User: The target is a TfoX/Sxy family protein from Actinomycetes, possibly just one domain: MELLDRVRTLLPDAEEKRMFGGVSFMVEGAMAVAVGPDGLMVRVDRAERESLLDRPGVAEQRMGERVMGGWVRVDAGALAEDAVLREWVGRVVA

The starting binder is this nanobody: EVQLVESGGGLVQAGGSLRLSCVASGIDISEHLLAWYRQPPGNERDWVATIIFDRTAYADSVKGRFTVSRDNAKNTLYLQMNSLEPEDTATYYCWDSDPRIWGQGTLVTVSS

Backbone model:
């Protein structure tokens, strides 16, 4: 099952908006996660960002060469297990 | 402290234009993903436009009529709204993804 469909299953009530070649999911009216060709872009608290970047398959979210503060990218390979995907998506719901 | 403050709303006739401003204080927004949202009376908040660095995206309903921009020297986000329609009537909010804050909103009323 493709990552986009897996996220849809976890966020069945979220509105989807296309931007920048991917699909953004709106939680509580604001952009929370986005699915792109290489994985998941996840909104994170700045205080947690450094520790999350230490996880395998997690990197700074970039637009070109510039880093987007407040976001991380999780590689699709790191999201193969449903429990891992659920954990990442659960961060934006809580 | 950290704040976003919208201004520039008001009453305008259909076909008119308005420019909204969102001034940030307490944070530097130059490398943040920023967005405008709007909440029509009695309805849910809906996405209008997003800007990150030099890239922009728009909701289909405003594409070609609205332009989002930023002036990093003034720590300010703008929304230029042209060819306004009564359906654009809403409270407009700016949003910063980091640290995930909303402005207080500015009311735009478009009369026919």
């Amino acid at each position: 099952m493709e990552l986009l469909d897996r996220v849809r299953t976890l966020l069945p009530d979220a509105e989807e908006k296309r931007m920048f070649g991917g699909v953004s999911f709106m939680v509580e009216g604001a952009m929370a996660v986005a699915v792109g060709p290489d994985g998941l872009m996840v909104r994170v608290d700045r205080a947690e960002r450094e520790s999350l970047l230490d996880r395998p398959g997690v990197a700074e979210q970039r637009m070109g060469e510039r880093v987007m503060g407040g976001w991380v990218r999780v590689d699709a390979g790191a999201l193969a297990e449903d429990a891992v995907l659920r954990e990442w998506v659960g961060r934006v719901v809580a | 402290e950290v704040q976003l403050v919208e201004s520039g709303g008001g009453l305008v006739q259909a076909g008119g234009s308005l420019r909204l401003s969102c001034v940030a204080s307490g944070i530097d927004i130059s490398e943040h993903l920023l967005a405008w949202y709007r909440q029509p009376p009695g309805n849910e908040r809906d996405w209008v436009a997003t800007i990150i660095f030099d890239r922009t995206a728009y909701a289909d309903s405003v594409k070609g009529r609205f332009t989002v921009s930023r002036d990093n020297a003034k720590n300010t986000l703008y929304l230029q709204m042209n060819s306004l329609e009564p359906e654009d009537t809403a409270t407009y909010y700016c949003w910063d993804s980091d640290p995930r804050i909303w402005g207080q909103g500015t009311l735009v009323t478009v009369s026919s």

How does it sit?

Advisor: Every structure and outcome here reflects a model's prediction, with nothing measured in a lab. Numbering runs sequentially along each chain, not by an antibody scheme.

The binder's CDR2 covers target M19 and F20 and reaches the loop around target M63. Framework residues Y37 and W47 lie against the target's strands, and L33 in CDR1 meets target M31, M68 and W71. In CDR3, binder D98 forms a salt bridge with R46 on a target helix.

User: What happens with F53->V and R55->S in CDR2?

Advisor: The mutant scores far below the starting design, with no reliable pose. Binder F53 lay against target M63, R66 and V67, and binder R55 against target F20 and M63. Shorter side chains probably leave this greasy patch uncovered, though their effects can't be separated.

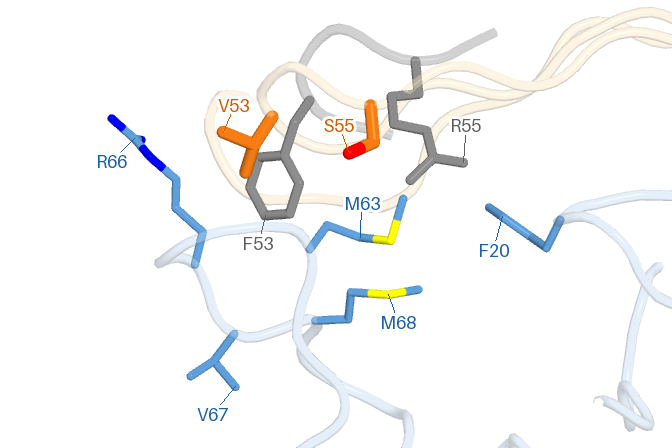
F53->V and R55->S near target F20, M63 and R66, with old side chains gray, new ones orange and target residues blue. In every panel, a dashed line is a polar contact in that particular model; the discussion ignores those that don't recur across predictions.

User: And F53->L with D54->T?

Advisor: Computed binding goes down sharply, and the model cannot place the binder confidently. Binder D54 had no stable target contact, so suspicion falls on losing the ring at 53, although D54 could be shaping CDR2.

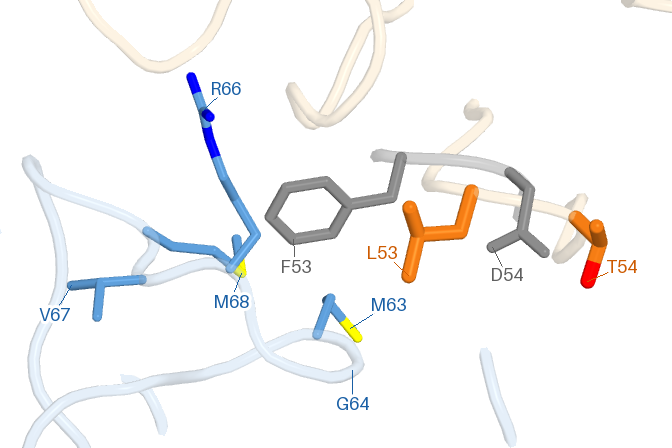
F53->L and D54->T near target M63, R66 and V67.

User: What about H32->M in CDR1 and P99->G in CDR3?

Advisor: This pair is predicted to stabilize the complex and becomes the current lead. Binder H32 only grazed target R46, whereas the flexible methionine rests against R46 and G69. Neither residue at 99 holds a contact, though glycine may relax CDR3. Binder Y37 and F53 gain packing, while D98 loses its hold on target G69 and G70. Either edit could be responsible for the improvement.

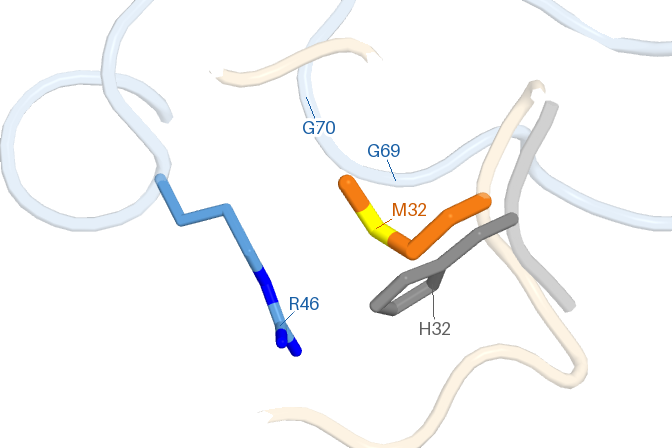
H32->M near target R46, G69 and G70.

User: How do I52->M in CDR2 and S97->E in CDR3 fare?

Advisor: They score above the current lead and are both carried forward. Binder M52 keeps isoleucine's contacts with target F20 and M63 but leaves M68. S97 hydrogen-bonded to target G69 and W71; E97 instead lies against target M31 and bonds to W71 through its own backbone. The pose shifts, bringing binder I27 onto target R66 while CDR1 lets go of target G69. The benefit may come from this overall reseating.

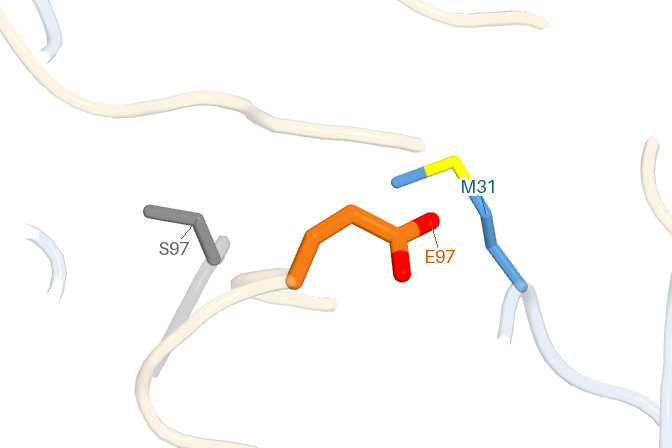
S97->E beside target M31.

User: What does G99->N do?

Advisor: It is predicted to destabilize the complex severely, leaving no dependable pose. Binder G99 only brushed target R46, so contacts don't explain this. The shifted CDR3 may have little room for a side chain here.

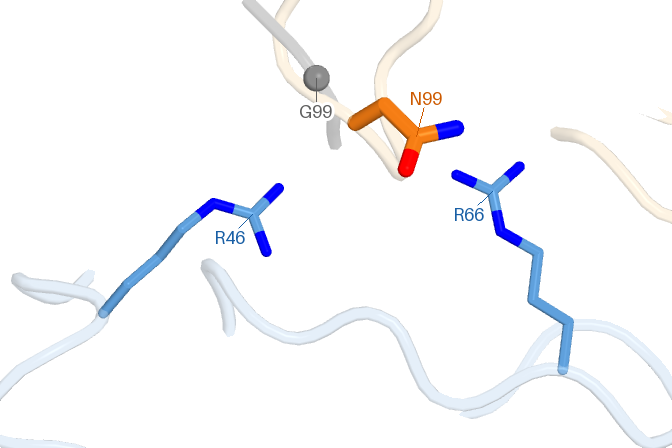
G99->N near target R46 and R66.

User: And E31->L in CDR1?

Advisor: Computed binding goes down. The binder's glutamate skimmed target M63 and R66, while leucine packs against R66 and makes a backbone hydrogen bond to it. However, binder D96 loses its salt bridge to that arginine. The added packing may not repay a weaker charge match.

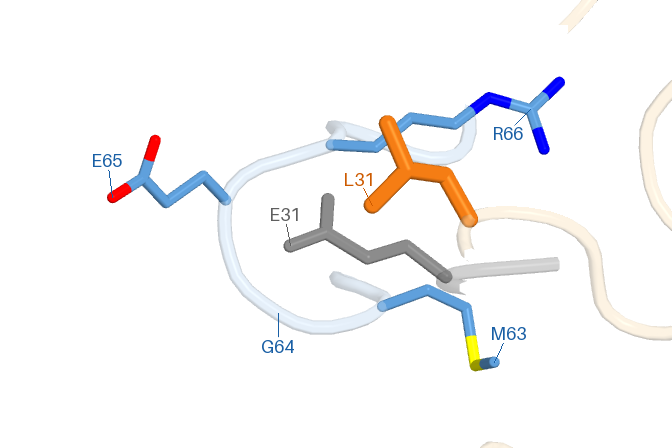
E31->L near target M63 and R66.

User: What about A57->T in CDR2 with D98->S?

Advisor: That mutant scores far below the current lead and has no convincing pose. Binder A57 nestled against target M19 and F20, where threonine may be too bulky. In the current lead, D98 forms salt bridges with target R46 and R66, hydrogen-bonds to the backbone of G69 and G70, and lies against M68 and W71. Neutral serine cannot make those salt bridges.

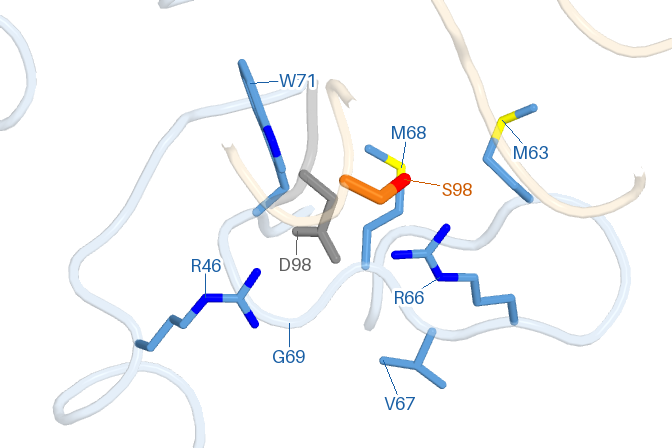
D98->S near target R46, R66 and G69.

User: And I27->Q in CDR1 with D98->P?

Advisor: A large destabilization is predicted, with no settled docking. Glutamine puts a polar group where binder I27 leaned on target R66. Proline removes the charge at 98 and constrains the backbone. Both could contribute.

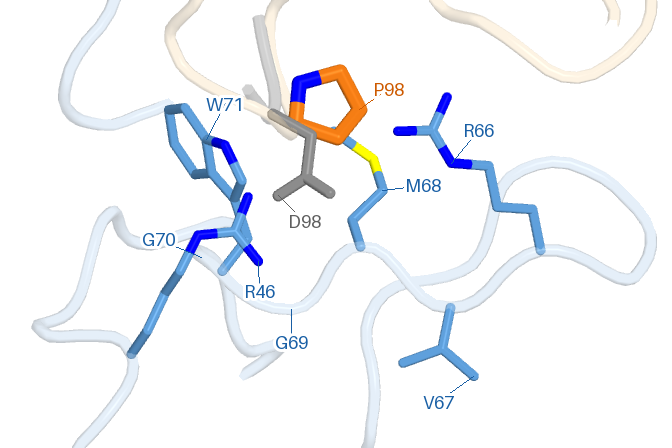
D98->P near target R46, R66 and G70.

User: What does D98->S do alone?

Advisor: Computed binding drops steeply, and the pose is again uncertain. This edit is therefore enough for a large loss without A57->T. The likely reason is that a hydroxyl cannot replace a carboxylate held between target R46 and R66.

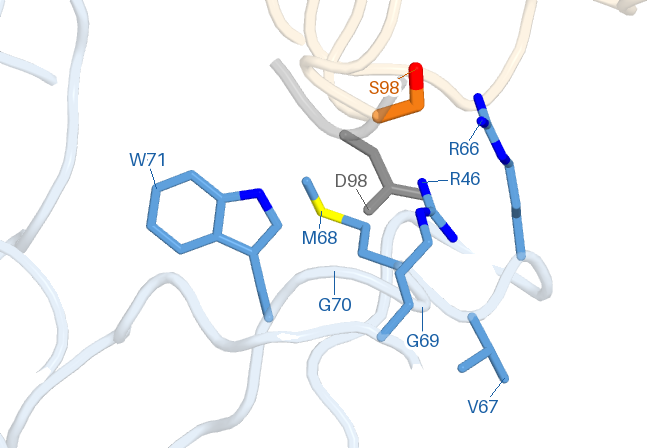
D98->S beside target R46, R66 and the G69–G70 backbone.

User: How about E31->D with E97->I?

Advisor: The pair scores far below the current lead, without a trustworthy pose. Aspartate keeps the charge at binder position 31, which had only faint contacts. Isoleucine branches close to the backbone, which may fit poorly where binder E97 met target M31 and W71. Neither edit is isolated.

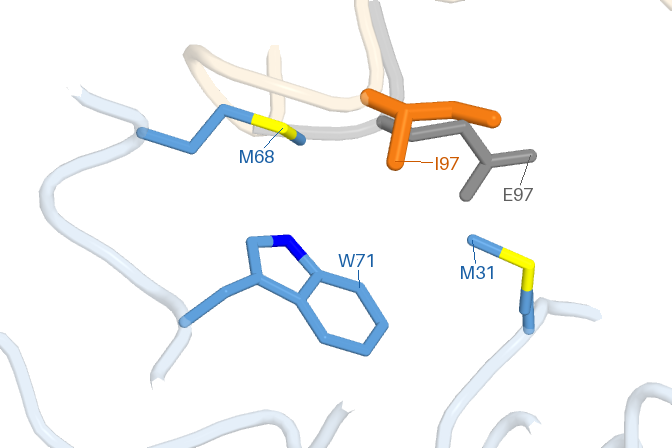
E97->I near target M31, M68 and W71.

User: And A57->P with E97->Y?

Advisor: These are predicted to destabilize the complex greatly, and no clear pose emerges. Proline could distort the binder's backbone beside target M19 and F20, while tyrosine could crowd the space that E97 occupied against target M31.

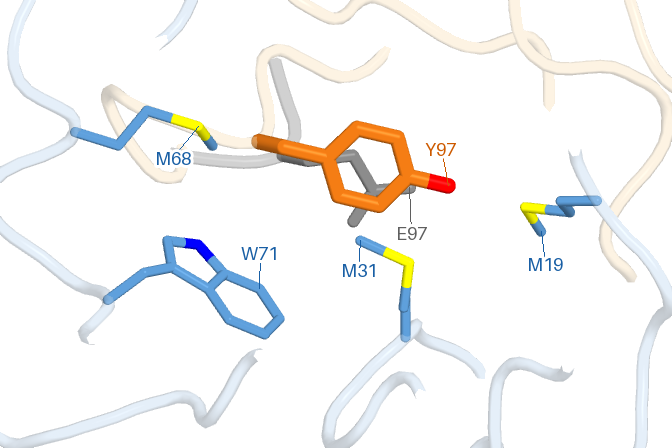
E97->Y near target M19, M31 and W71.

User: What about T56->I in CDR2?

Advisor: Computed binding goes up, making this mutant the current lead. Threonine and isoleucine both just graze target F20, so the contacts offer no explanation. A more hydrophobic residue may suit the edge of that aromatic patch or steady CDR2.

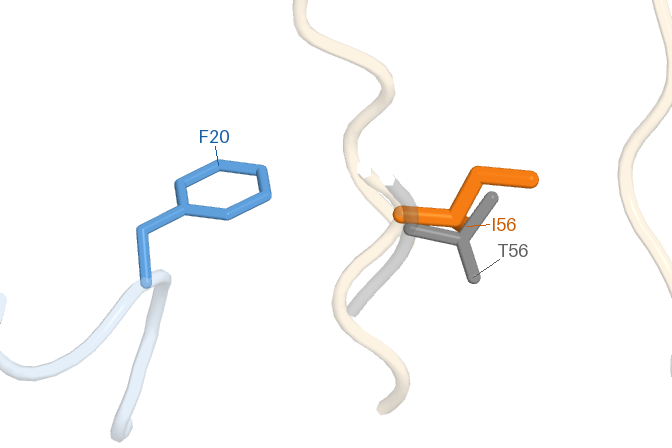
T56->I beside target F20.

User: How does D98->S fare with I56 in place?

Advisor: It scores far below the current lead, and the binder has no assured position. D98 was still bridging target R46 and R66, and the edit in CDR2 apparently cannot compensate for losing that.

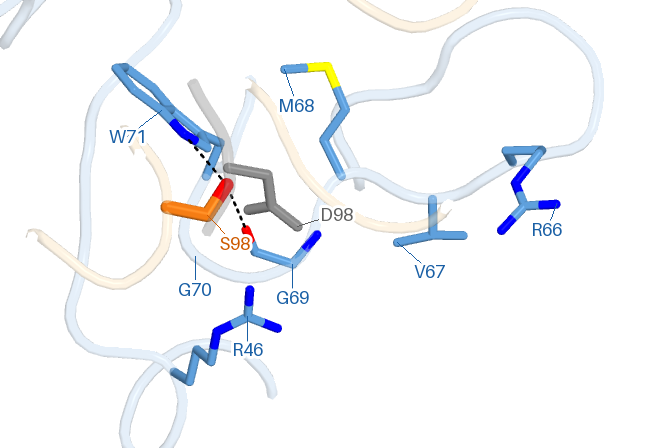
D98->S near target R46, R66 and M68.

User: And T50->N in CDR2 with D96->E in CDR3?

Advisor: Computed binding falls a long way, with no credible pose. Binder T50 rested on target F20, a hydrophobic partner that may suit asparagine less. Binder D96 was only marginally in touch with target R66, and glutamate lengthens it without changing the charge. The cause remains unresolved.

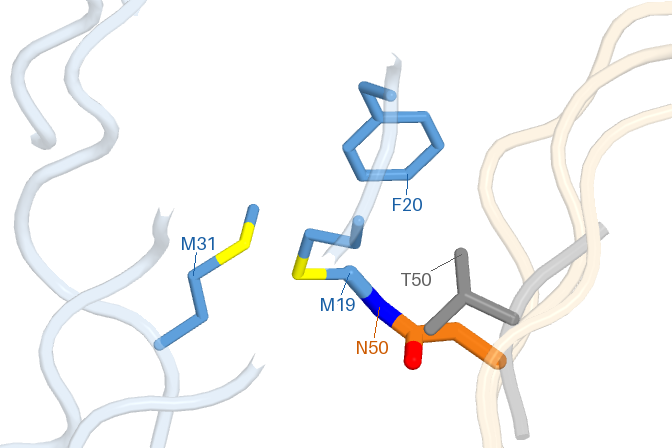
T50->N near target M19, F20 and M31.

User: What happens with L33->M and D98->G?

Advisor: The mutant is predicted to destabilize the complex strongly, although it still docks. Binder M33 keeps leucine's contact with target M68 and trades M63 for M31. G98 retains only a backbone hydrogen bond with target G70. Elsewhere, binder D60 loses a salt bridge to target R18, and binder E31 and R100 lose hydrogen bonds. The missing carboxylate at 98 is the likeliest cause, given the serine results.

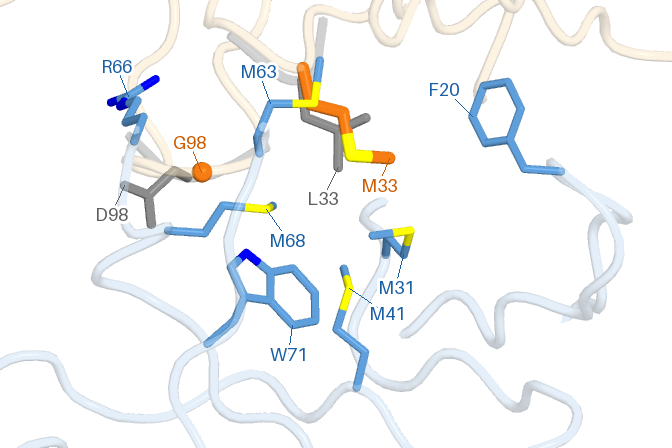
L33->M and D98->G near target M31, M63, R66 and M68.

User: What if M32->H and M52->I restore the starting residues?

Advisor: That scores below the current lead. Binder M32 had been only skimming target M63 and R66, while histidine hydrogen-bonds to target R46. I52 adds target M68 to its contacts with F20 and M63, and binder E31 gains a salt bridge to target R66. Yet binder I27 leaves R66, E31 loses its backbone bond to it, and F53 leaves target G64. The methionines, taken together, may seat the binder better against this loop.

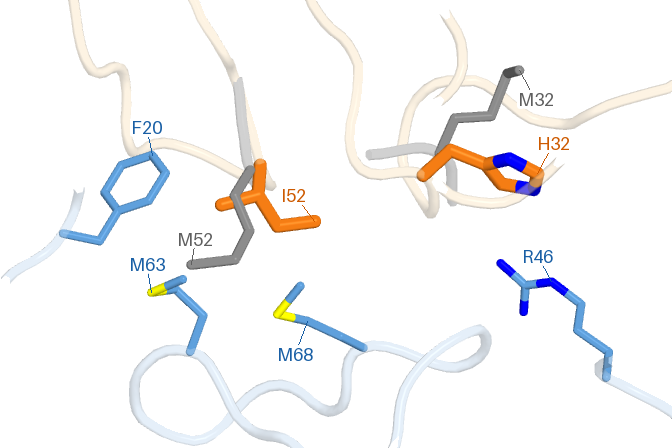
M32->H and M52->I near target F20, R46, M63 and M68.

User: And D98->L?

Advisor: Computed binding goes down heavily, and no pose is well supported. Leucine is close to aspartate in shape but cannot pair with target R46 and R66 or accept hydrogen bonds from the glycine backbone. That suggests the site needs polar chemistry as well as fit.

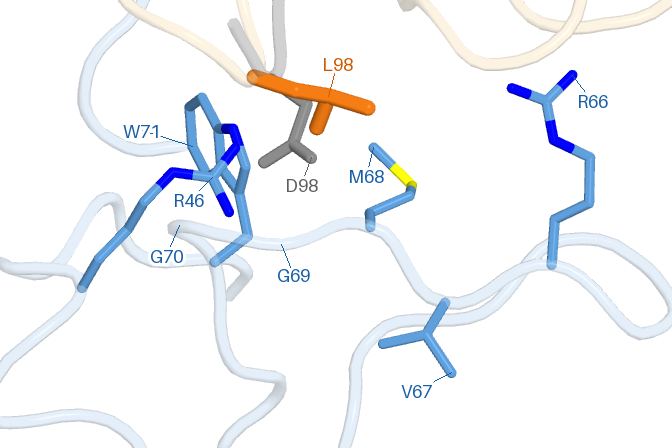
D98->L near target R46, R66, G69 and G70.

User: What about R55->L with R100->M?

Advisor: The mutant scores far below the current lead. Binder L55 still touches target F20. M100 keeps the packing on target R43 and removes a like-charge pairing, and binder E97 even gains a salt bridge to R43. But R100's hydrogen bond to the target G70 backbone disappears, as does binder E31's backbone bond to target R66. Those bonds may outweigh the charge relief, though R55->L could also contribute.

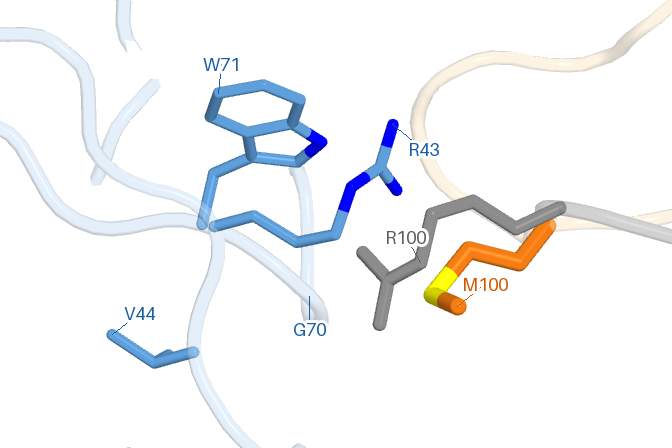
R100->M near target R43, G70 and W71.

User: And E31->M with E97->D?

Advisor: They are predicted to destabilize the complex substantially, leaving the pose in doubt. Binder E31 lay against target R66, with a backbone bond to it, and methionine removes the acid there. Aspartate at 97 keeps the charge but may be too short to pack against target M31. The blame can't be divided.

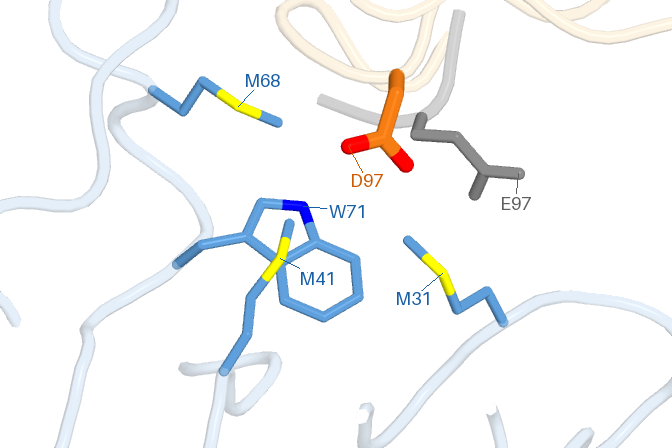
E97->D near target M31, M41 and W71.

User: Which design comes out best overall?

Advisor: It carries H32->M, I52->M, T56->I, S97->E and P99->G, scores far above the start, and has a confidently predicted interface.

Its sequence is: EVQLVESGGGLVQAGGSLRLSCVASGIDISEMLLAWYRQPPGNERDWVATIMFDRIAYADSVKGRFTVSRDNAKNTLYLQMNSLEPEDTATYYCWDEDGRIWGQGTLVTVSS

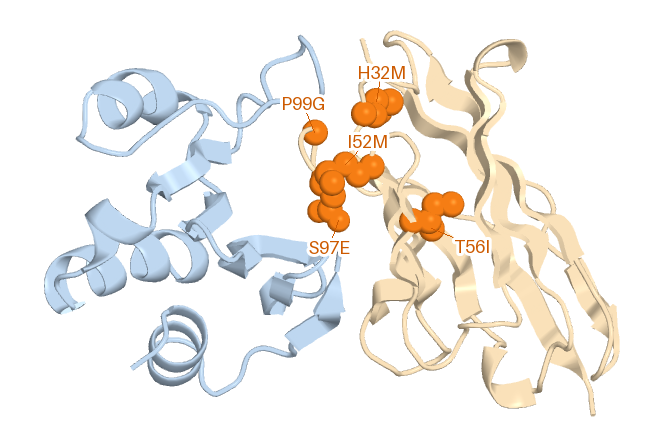
The final complex, with the target pale blue, the binder pale orange and side chains that differ from the start as orange spheres.

User: So what does this target want from a binder?

Advisor: Above all, the predictions favor aspartate at binder position 98, pairing with target R46 and R66 and hydrogen-bonding to the G69–G70 backbone. Beside it, they prefer glycine over asparagine at 99, and at 31 they prefer glutamate over leucine next to target R66.

They also favor hydrophobic cover for target M19, F20, M63 and M68, supplied by binder L33, T50, M52, F53 and A57, with I56 at the edge. Framework Y37 and W47 hold the target's strands. M32, M52, F53, E97 and R100 look worth keeping, though the evidence for each comes from paired edits.

Avoid neutral residues at 98, and be wary of shrinking F53 or reshaping E97. An extra contact or a relieved charge clash is not enough to raise predicted binding, especially when existing bonds to the target's loop from R66 to G70 are lost.